An isoleucine on a helix, with several binder side chains gathered around it, marks this site on a carrier domain-containing protein from Verrucomicrobiales. The binder is a nanobody. None of these designs has been made or tested; structures and binding effects alike are predictions.

Target: MNVTQTVLEFFDSRGGLPGSTEQEKLACAYLDAKVIDSMGIIDMISHFEDTFGIRFEADDMQSEEFQTVGGLVQVIEKLRAAA

Starting nanobody: EVQLQASGGGLVQAGGSLRLSCAASGRISRLFFMAWFRQAPGKEREFVTAIVWFIPGISYTDSVKGRFTISRDNAKNTVYLEMNSLKPEDTAVYYCATVSSTSAGGFYRQDAYDYWGQGTQVTVSS

The two are predicted to dock like this:
């Protein structure tokens, strides 16, 4: 399962990300840019945990990586590899 | 070893407001979700709202959306529930709960939570 595509599709279903290229979309600070509301963030956590069979931890959520779409992909890939 | 202390309950007329507090102490550096549940007399404990401790994630049960607001003060390790436009149906003991690991299922399930406060009574008179 392609993590990058799945994450981008999640955001597309909720109004999309700013940017015209994949690189620009991956650089998005989605927590700060009002791309997703507070209920959407909790849905996101649940969705990716179920989809990828992973569990986010507090340290993951506090990481610098978790603040951008591309970094979120990296966190998910790391957690999948450890599973 | 997380201790939760819920407070702020009371008796209020329908249409009134209350603010509940849930203060966390102990080994709190790894908290994940904080939630409010409520239990009316003769009913099962039901999910009301949850907040993710470190990022801006919030969820509300449908019956309280637009009336209740959950928030947190990380400096005080405290979560608040501001309840407005209260109805007699909101009468219950309100419990706060938290979990320090990700082993639990969805945030709306009471069995996902390892630590519970003792509860605070909210009574809304008609």

Numbering runs sequentially along each chain, without an antibody scheme. Every substitution is in the binder, and each mutant is built from and compared with the current lead, the best design so far.

What follows from Phe33Tyr + Ala104Arg, when Phe33 in CDR1 rests on target Ile42 and Ala104 in CDR3 has no steady partner?

Result: The mutant ranks far better and becomes the current lead. Tyr33 keeps the contact, Arg104 grazes target Arg55, and binder Phe32 and Val52 gain packing. The loops may sit more snugly, though neither substitution can be credited alone.

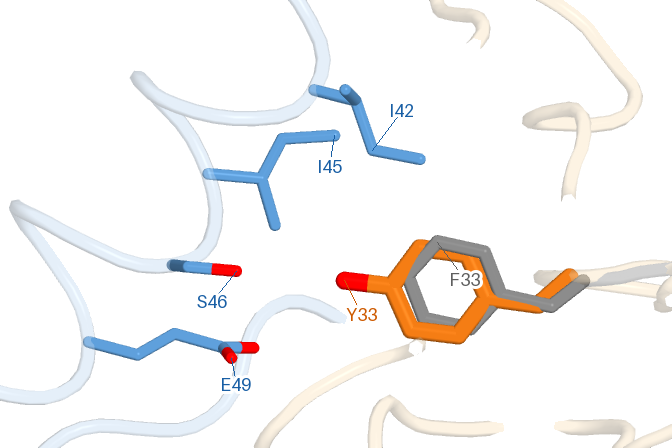
Phe33Tyr, old side chain gray and new orange, with target Ile42, Ile45, Ser46 and Glu49 in blue. The close-ups each come from a single predicted structure, whose polar contacts are dashed; the description keeps to bonds found in a majority of the models.

Binder Phe32 lies against target Ile45, Phe56, Glu57, Ala58 and Met61, binder Pro56 meets target Ile41, and binder Ser103 hydrogen-bonds to target Glu49 and the target's Phe56 backbone. How does Phe32Lys + Pro56Met + Ser103Lys fare?

Result: The modelled interface deteriorates sharply. Lys32 forms a salt bridge with target Glu49 but approaches the target's positive Arg55, while Met56 and Lys103 only skim the surface. Lost packing and hydrogen bonds probably outweigh the new charge pairing.

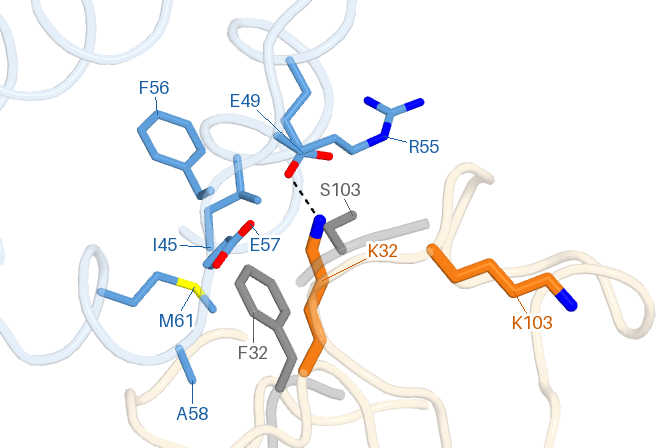
Phe32Lys + Ser103Lys near target Glu49, Arg55, Phe56 and Met61.

What does Ile58Val + Ser103Gly do, given that Ile58 packs and pairs backbones with target Ser38, and Ser103 bonds to target Glu49 and Phe56?

Result: It ranks worse. Val58 preserves its contacts, but Gly103 loses the hydrogen bonds, making the missing hydroxyl and added flexibility the likelier cause.

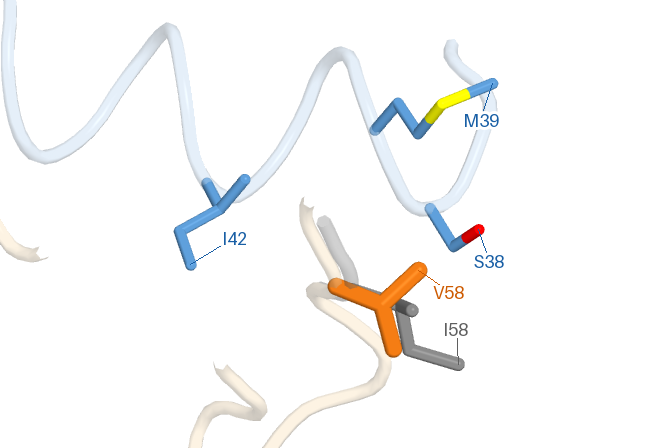
Ile58Val beside target Ser38, Met39 and Ile42.

Binder Leu31 brushes target Ala58, and binder Thr102, next to the hydrogen-bonding serine, skims target Arg55 through Glu57. What about Leu31Val + Thr102Ser + Ser103Gly?

Result: Binding is far less likely, by the model, and no reliable pose emerges. Trimming adjacent residues may loosen CDR3.

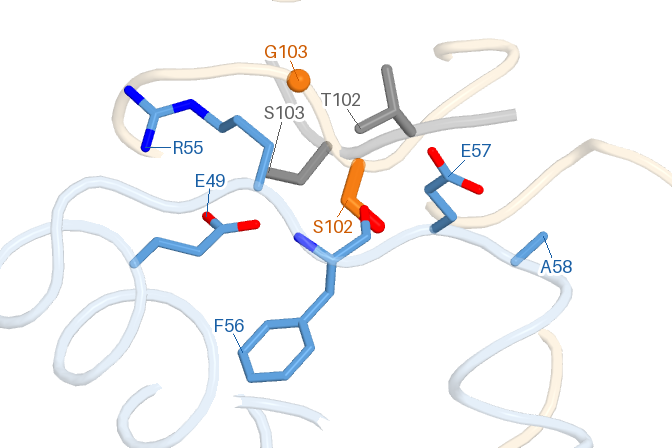
Thr102Ser + Ser103Gly, overlaid on the earlier pose, near target Glu49, Phe56 and Glu57.

How does Ser29Gly + Ile55Leu + Pro56Ala compare? Ser29 grazes target Gln62, Ile55 nestles among target Ile41, Met61 and Phe66, and Pro56 shares that Ile41.

Result: It ranks far worse and cannot be placed with confidence. CDR2 may depend on side-chain shape and proline's stiffness.

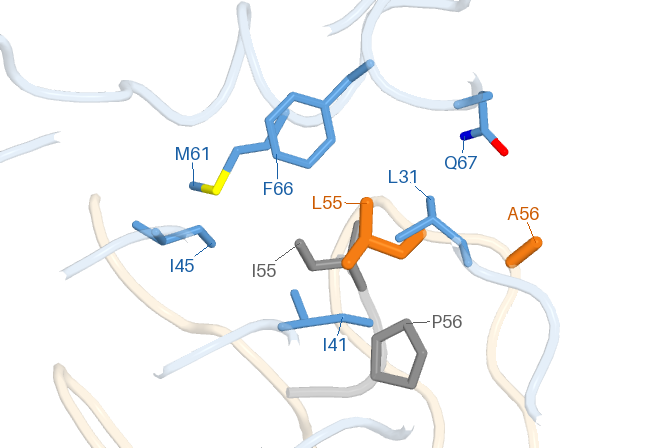
Ile55Leu + Pro56Ala with target Ile41, Met61 and Phe66.

Binder Phe32 covers the patch around target Met61, binder Pro56 meets target Ile41, and binder Gly57 brushes target Ser38, Ile41 and Ile42. What comes of Phe32Leu + Pro56Phe + Gly57Met?

Result: The model finds binding much less likely and settles on no pose. A lost ring and a crowded CDR2 turn are both plausible causes.

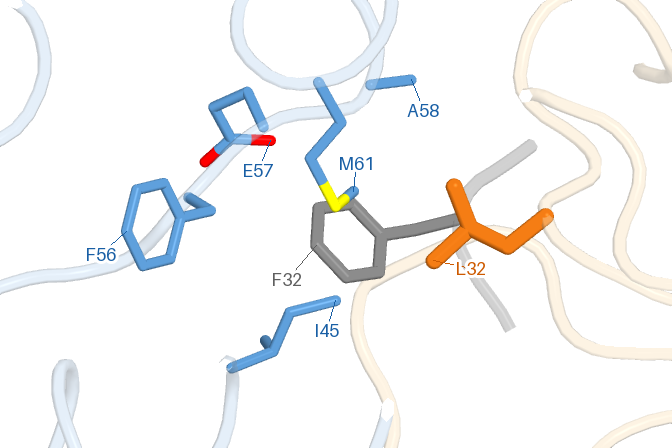
Phe32Leu facing target Ile45, Phe56 and Met61.

Where does Leu31Lys + Ser59Arg + Ser103Asp rank? Leu31 grazes target Ala58, Ser59 rests on target Ile42, and Ser103 bonds to target Glu49 and Phe56.

Result: Far worse, with no dependable pose. Arginine may be too bulky beside target Ile42, and aspartate could repel target Glu49.

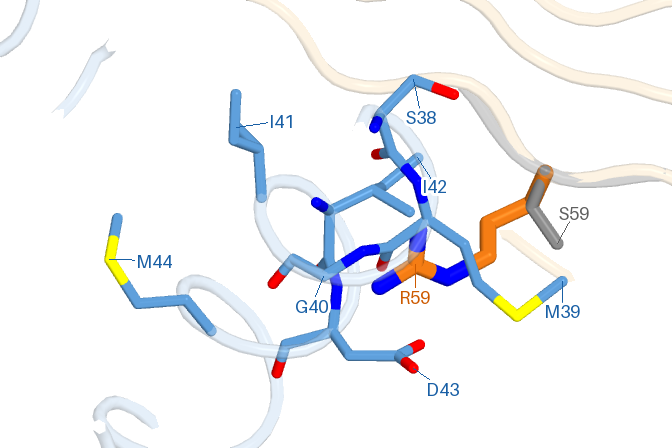
Ser59Arg, overlaid on the earlier pose, near target Met39, Ile42 and Asp43.

Binder Gly57 lies lightly against the target's Ser38 helix, while binder Ser103 holds target Glu49 and Phe56. What happens with Gly57Ser + Ser103Asn?

Result: The modelled interface deteriorates greatly, leaving the placement uncertain. Even modest extra bulk may be hard to fit here.

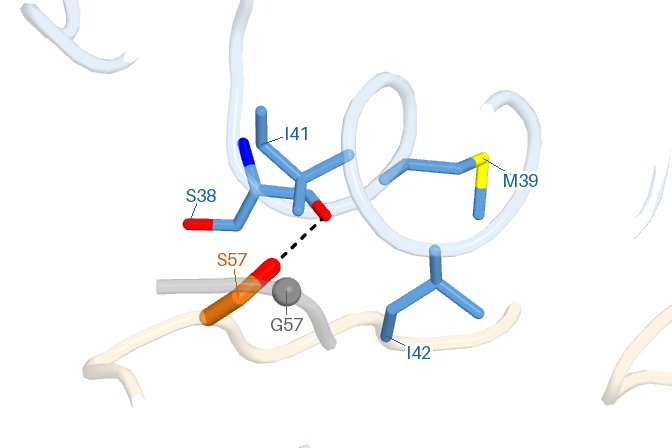
Gly57Ser beside target Ser38, Ile41 and Ile42.

What is the effect of Ile55Met + Ile58Val + Ser101Ala? Ile55 contacts target Ile41, Met61 and Phe66; Ile58 and Ser101 pair backbones with target Ser38 and Ala58, respectively.

Result: This mutant ranks better and becomes the current lead. The backbone bonds persist, Met55 also reaches target Leu31, and binder Phe107 gains target Ser46, although binder Val52 leaves target Met61. Broader packing may help, but the individual contributions are unresolved.

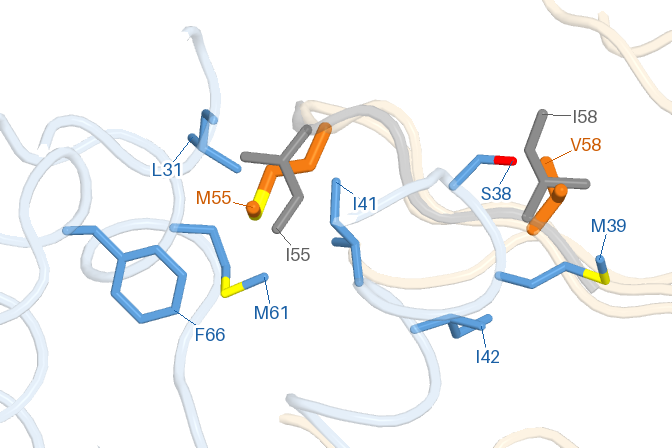
Ile55Met + Ile58Val with target Leu31, Ser38, Ile41 and Phe66.

Binder Gly57 skims target Ser38, to which binder Val58 bonds, and binder Arg104 grazes target Arg55. How does Gly57Glu + Val58Ile + Arg104Gln do?

Result: It is far less likely to bind, by the model, and lacks a reliable pose. Earlier leads accommodate Ile58, so suspicion falls on the other substitutions, particularly a glutamate beside the target's isoleucines.

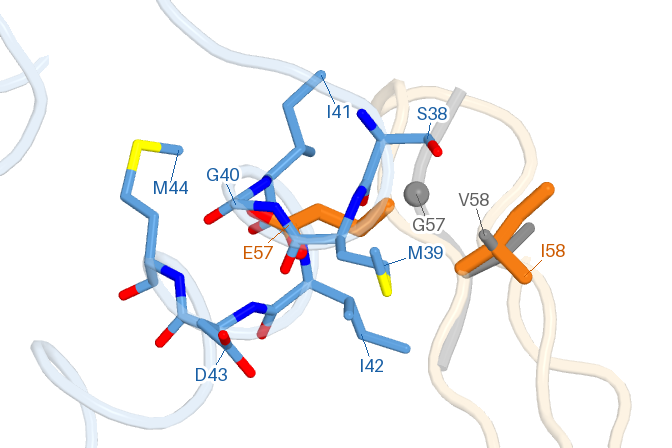
Gly57Glu + Val58Ile, overlaid on the earlier pose, near target Ser38, Ile41 and Ile42.

What does Pro56Phe + Gly57Leu bring, where the proline rests on target Ile41 and the glycine brushes the same helix?

Result: The mutant ranks far worse, with no convincing placement. Although this surface is hydrophobic, the turn probably cannot hold its shape or find room with large side chains.

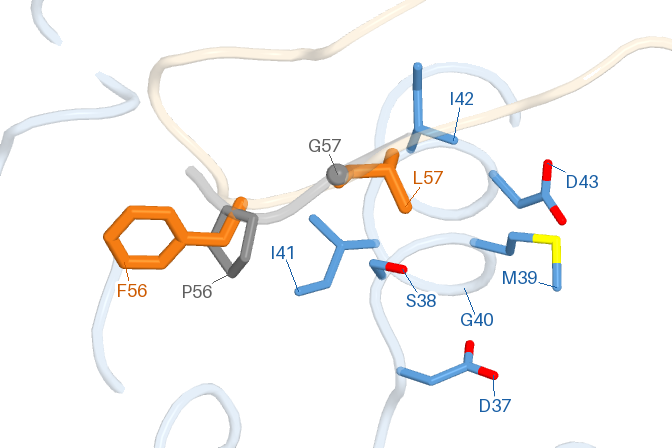
Pro56Phe + Gly57Leu, overlaid on the earlier pose, against target Ser38, Ile41 and Ile42.

Binder Phe32 spans the target's Met61 patch, binder Ser103 bonds to target Glu49 and Phe56, and binder Arg104 skims target Arg55. What follows from Phe32Ile + Ser103Met + Arg104Asp?

Result: The modelled interface deteriorates markedly. Asp104 forms a salt bridge and Met103 a backbone hydrogen bond with target Arg55, but Ile32 retains only target Glu57 and Met61. The original hydrogen bonds at binder positions 101 and 103 vanish, and these losses probably dominate.

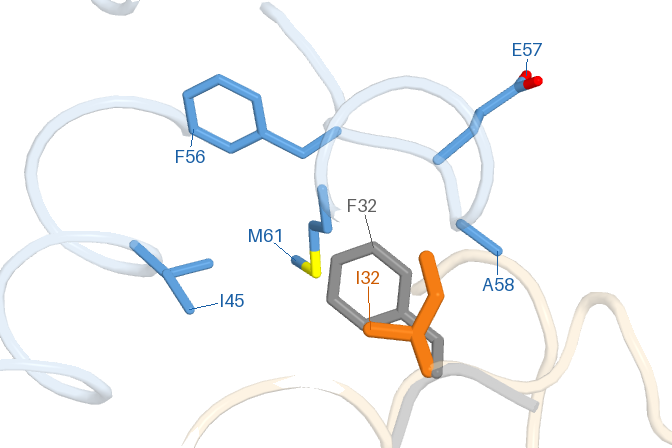
Phe32Ile with target Ile45, Phe56, Glu57 and Met61.

How does Tyr33Pro + Arg104Tyr fare, with Tyr33 lying on target Ile42 and Arg104 just reaching target Arg55?

Result: Binding becomes much less likely, by the model, and the pose is unresolved. Proline removes an aromatic ring and may distort the CDR1 backbone.

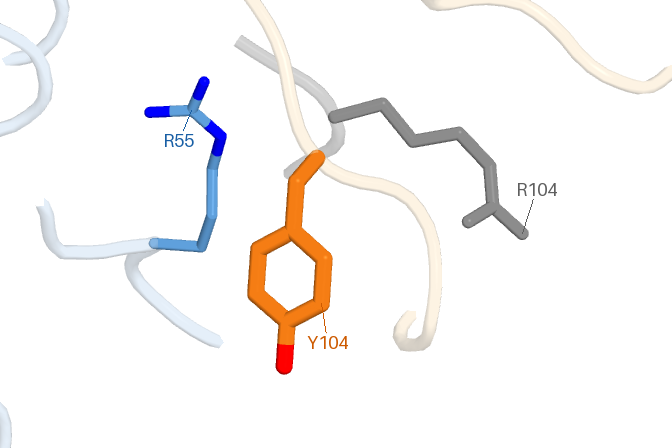
Arg104Tyr, overlaid on the earlier pose, beside target Arg55.

What about Ser29Gln + Ser59Ala + Gly105Asp? Ser29 grazes target Gln62, Ser59 sits on target Ile42, and Gly105 brushes target Glu49 and Arg55.

Result: It ranks far worse. Ala59 keeps its contact and Gln29 and Asp105 touch only lightly, but binder Ala101 and Ser103 lose their hydrogen bonds. An acid near target Glu49 may push CDR3 away.

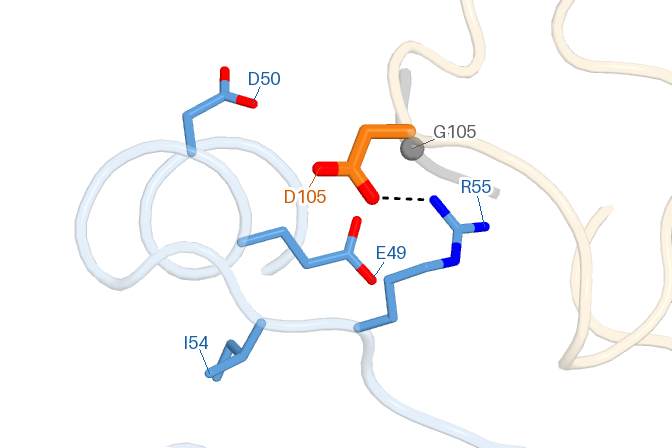
Gly105Asp near target Glu49, Asp50 and Arg55.

Binder Phe54 meets target Gln62, binder Ala101 pairs with target Ala58, and binder Thr102 lies against target Arg55 and Glu57. What does Phe54Leu + Ala101Phe + Thr102Ser do?

Result: The modelled interface deteriorates severely. Leu54 still packs and Ser102 makes only glancing contact. Phe101 leans on target Glu57, and the backbone bonds at binder positions 101 and 103 disappear, suggesting that the ring displaces CDR3.

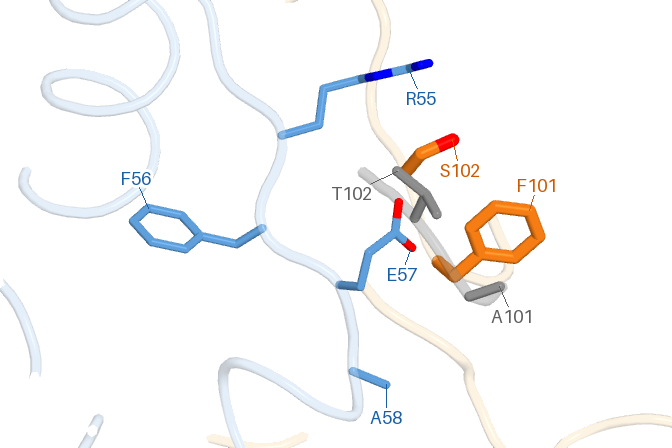
Ala101Phe + Thr102Ser along target Arg55, Phe56, Glu57 and Ala58.

Where does Val52Leu + Val58Thr + Ala101Ser land? Val52 contacts target Ile42 and Ile45; Val58 and Ala101 pair backbones with target Ser38 and Ala58.

Result: The mutant ranks far worse. Those contacts survive, but binder Pro56, Thr58 and Ser59 stop packing against the target helix. The longer leucine or more polar threonine may unseat CDR2.

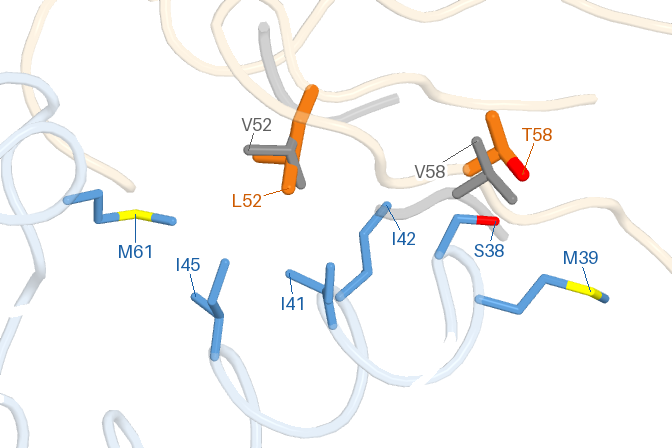
Val52Leu + Val58Thr with target Ser38, Ile41, Ile42 and Ile45.

Binder Met55 contacts target Leu31, Ile41, Met61 and Phe66, binder Thr102 meets target Arg55 and Glu57, and binder Gln110 has no steady partner. What comes of Met55Ile + Thr102Ser + Gln110Ala?

Result: It is more likely to bind, by the model, and becomes the current lead. Ile55 keeps the same partners, Ser102 retains target Glu57, and Ala110 makes no lasting contact. The contacts do not explain the gain.

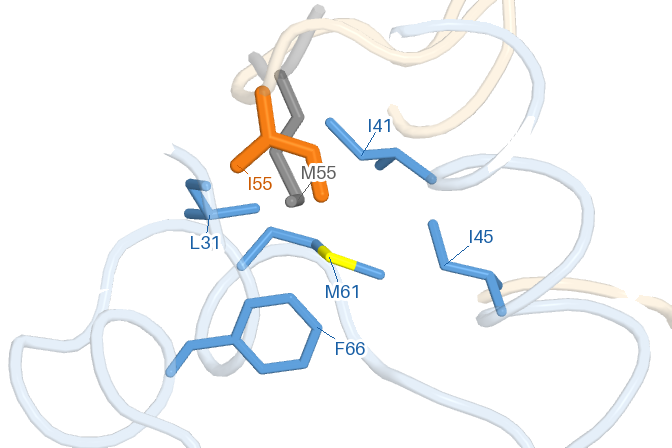
Met55Ile among target Leu31, Ile41, Met61 and Phe66.

This last lead is the best overall and ranks far better than the start. It carries Phe33Tyr + Ile58Val + Ser101Ala + Thr102Ser + Ala104Arg + Gln110Ala, and its interface is confidently predicted.

Final nanobody: EVQLQASGGGLVQAGGSLRLSCAASGRISRLFYMAWFRQAPGKEREFVTAIVWFIPGVSYTDSVKGRFTISRDNAKNTVYLEMNSLKPEDTAVYYCATVSASSRGGFYRADAYDYWGQGTQVTVSS

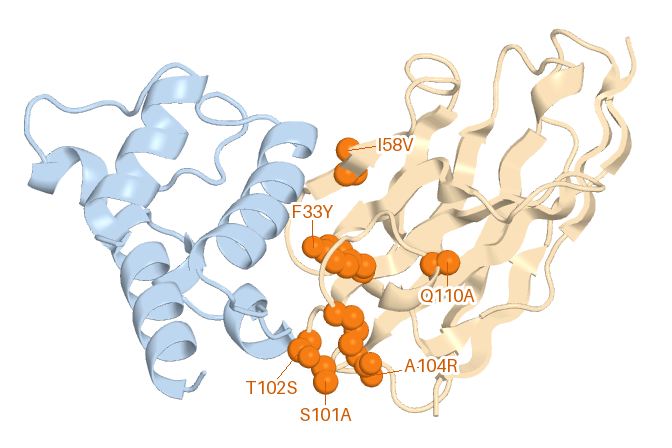
The final complex, target pale blue and binder pale orange, with side chains that differ from the start as orange spheres.

The predictions favor close hydrophobic cover of target Ile41, Ile42, Ile45 and Met61. The binder supplies it through aromatic rings at 32, 33 and 107, a compact valine at 52, and isoleucine or methionine at 55. They also favor keeping the binder's Pro56 and Gly57 turn, and backbone pairing from binder positions 58, 101 and 103 to target Ser38, Ala58 and Phe56. That pairing goes with valine or isoleucine at 58, a small residue at 101, and serine at 103, which also bonds to target Glu49.

Because substitutions come in groups, single-position lessons remain inferences. The predictions disfavor bulk at binder positions 57 and 101, replacement of binder Phe32 or Ser103, acids near target Glu49, and salt bridges gained at the cost of packing or backbone hydrogen bonds.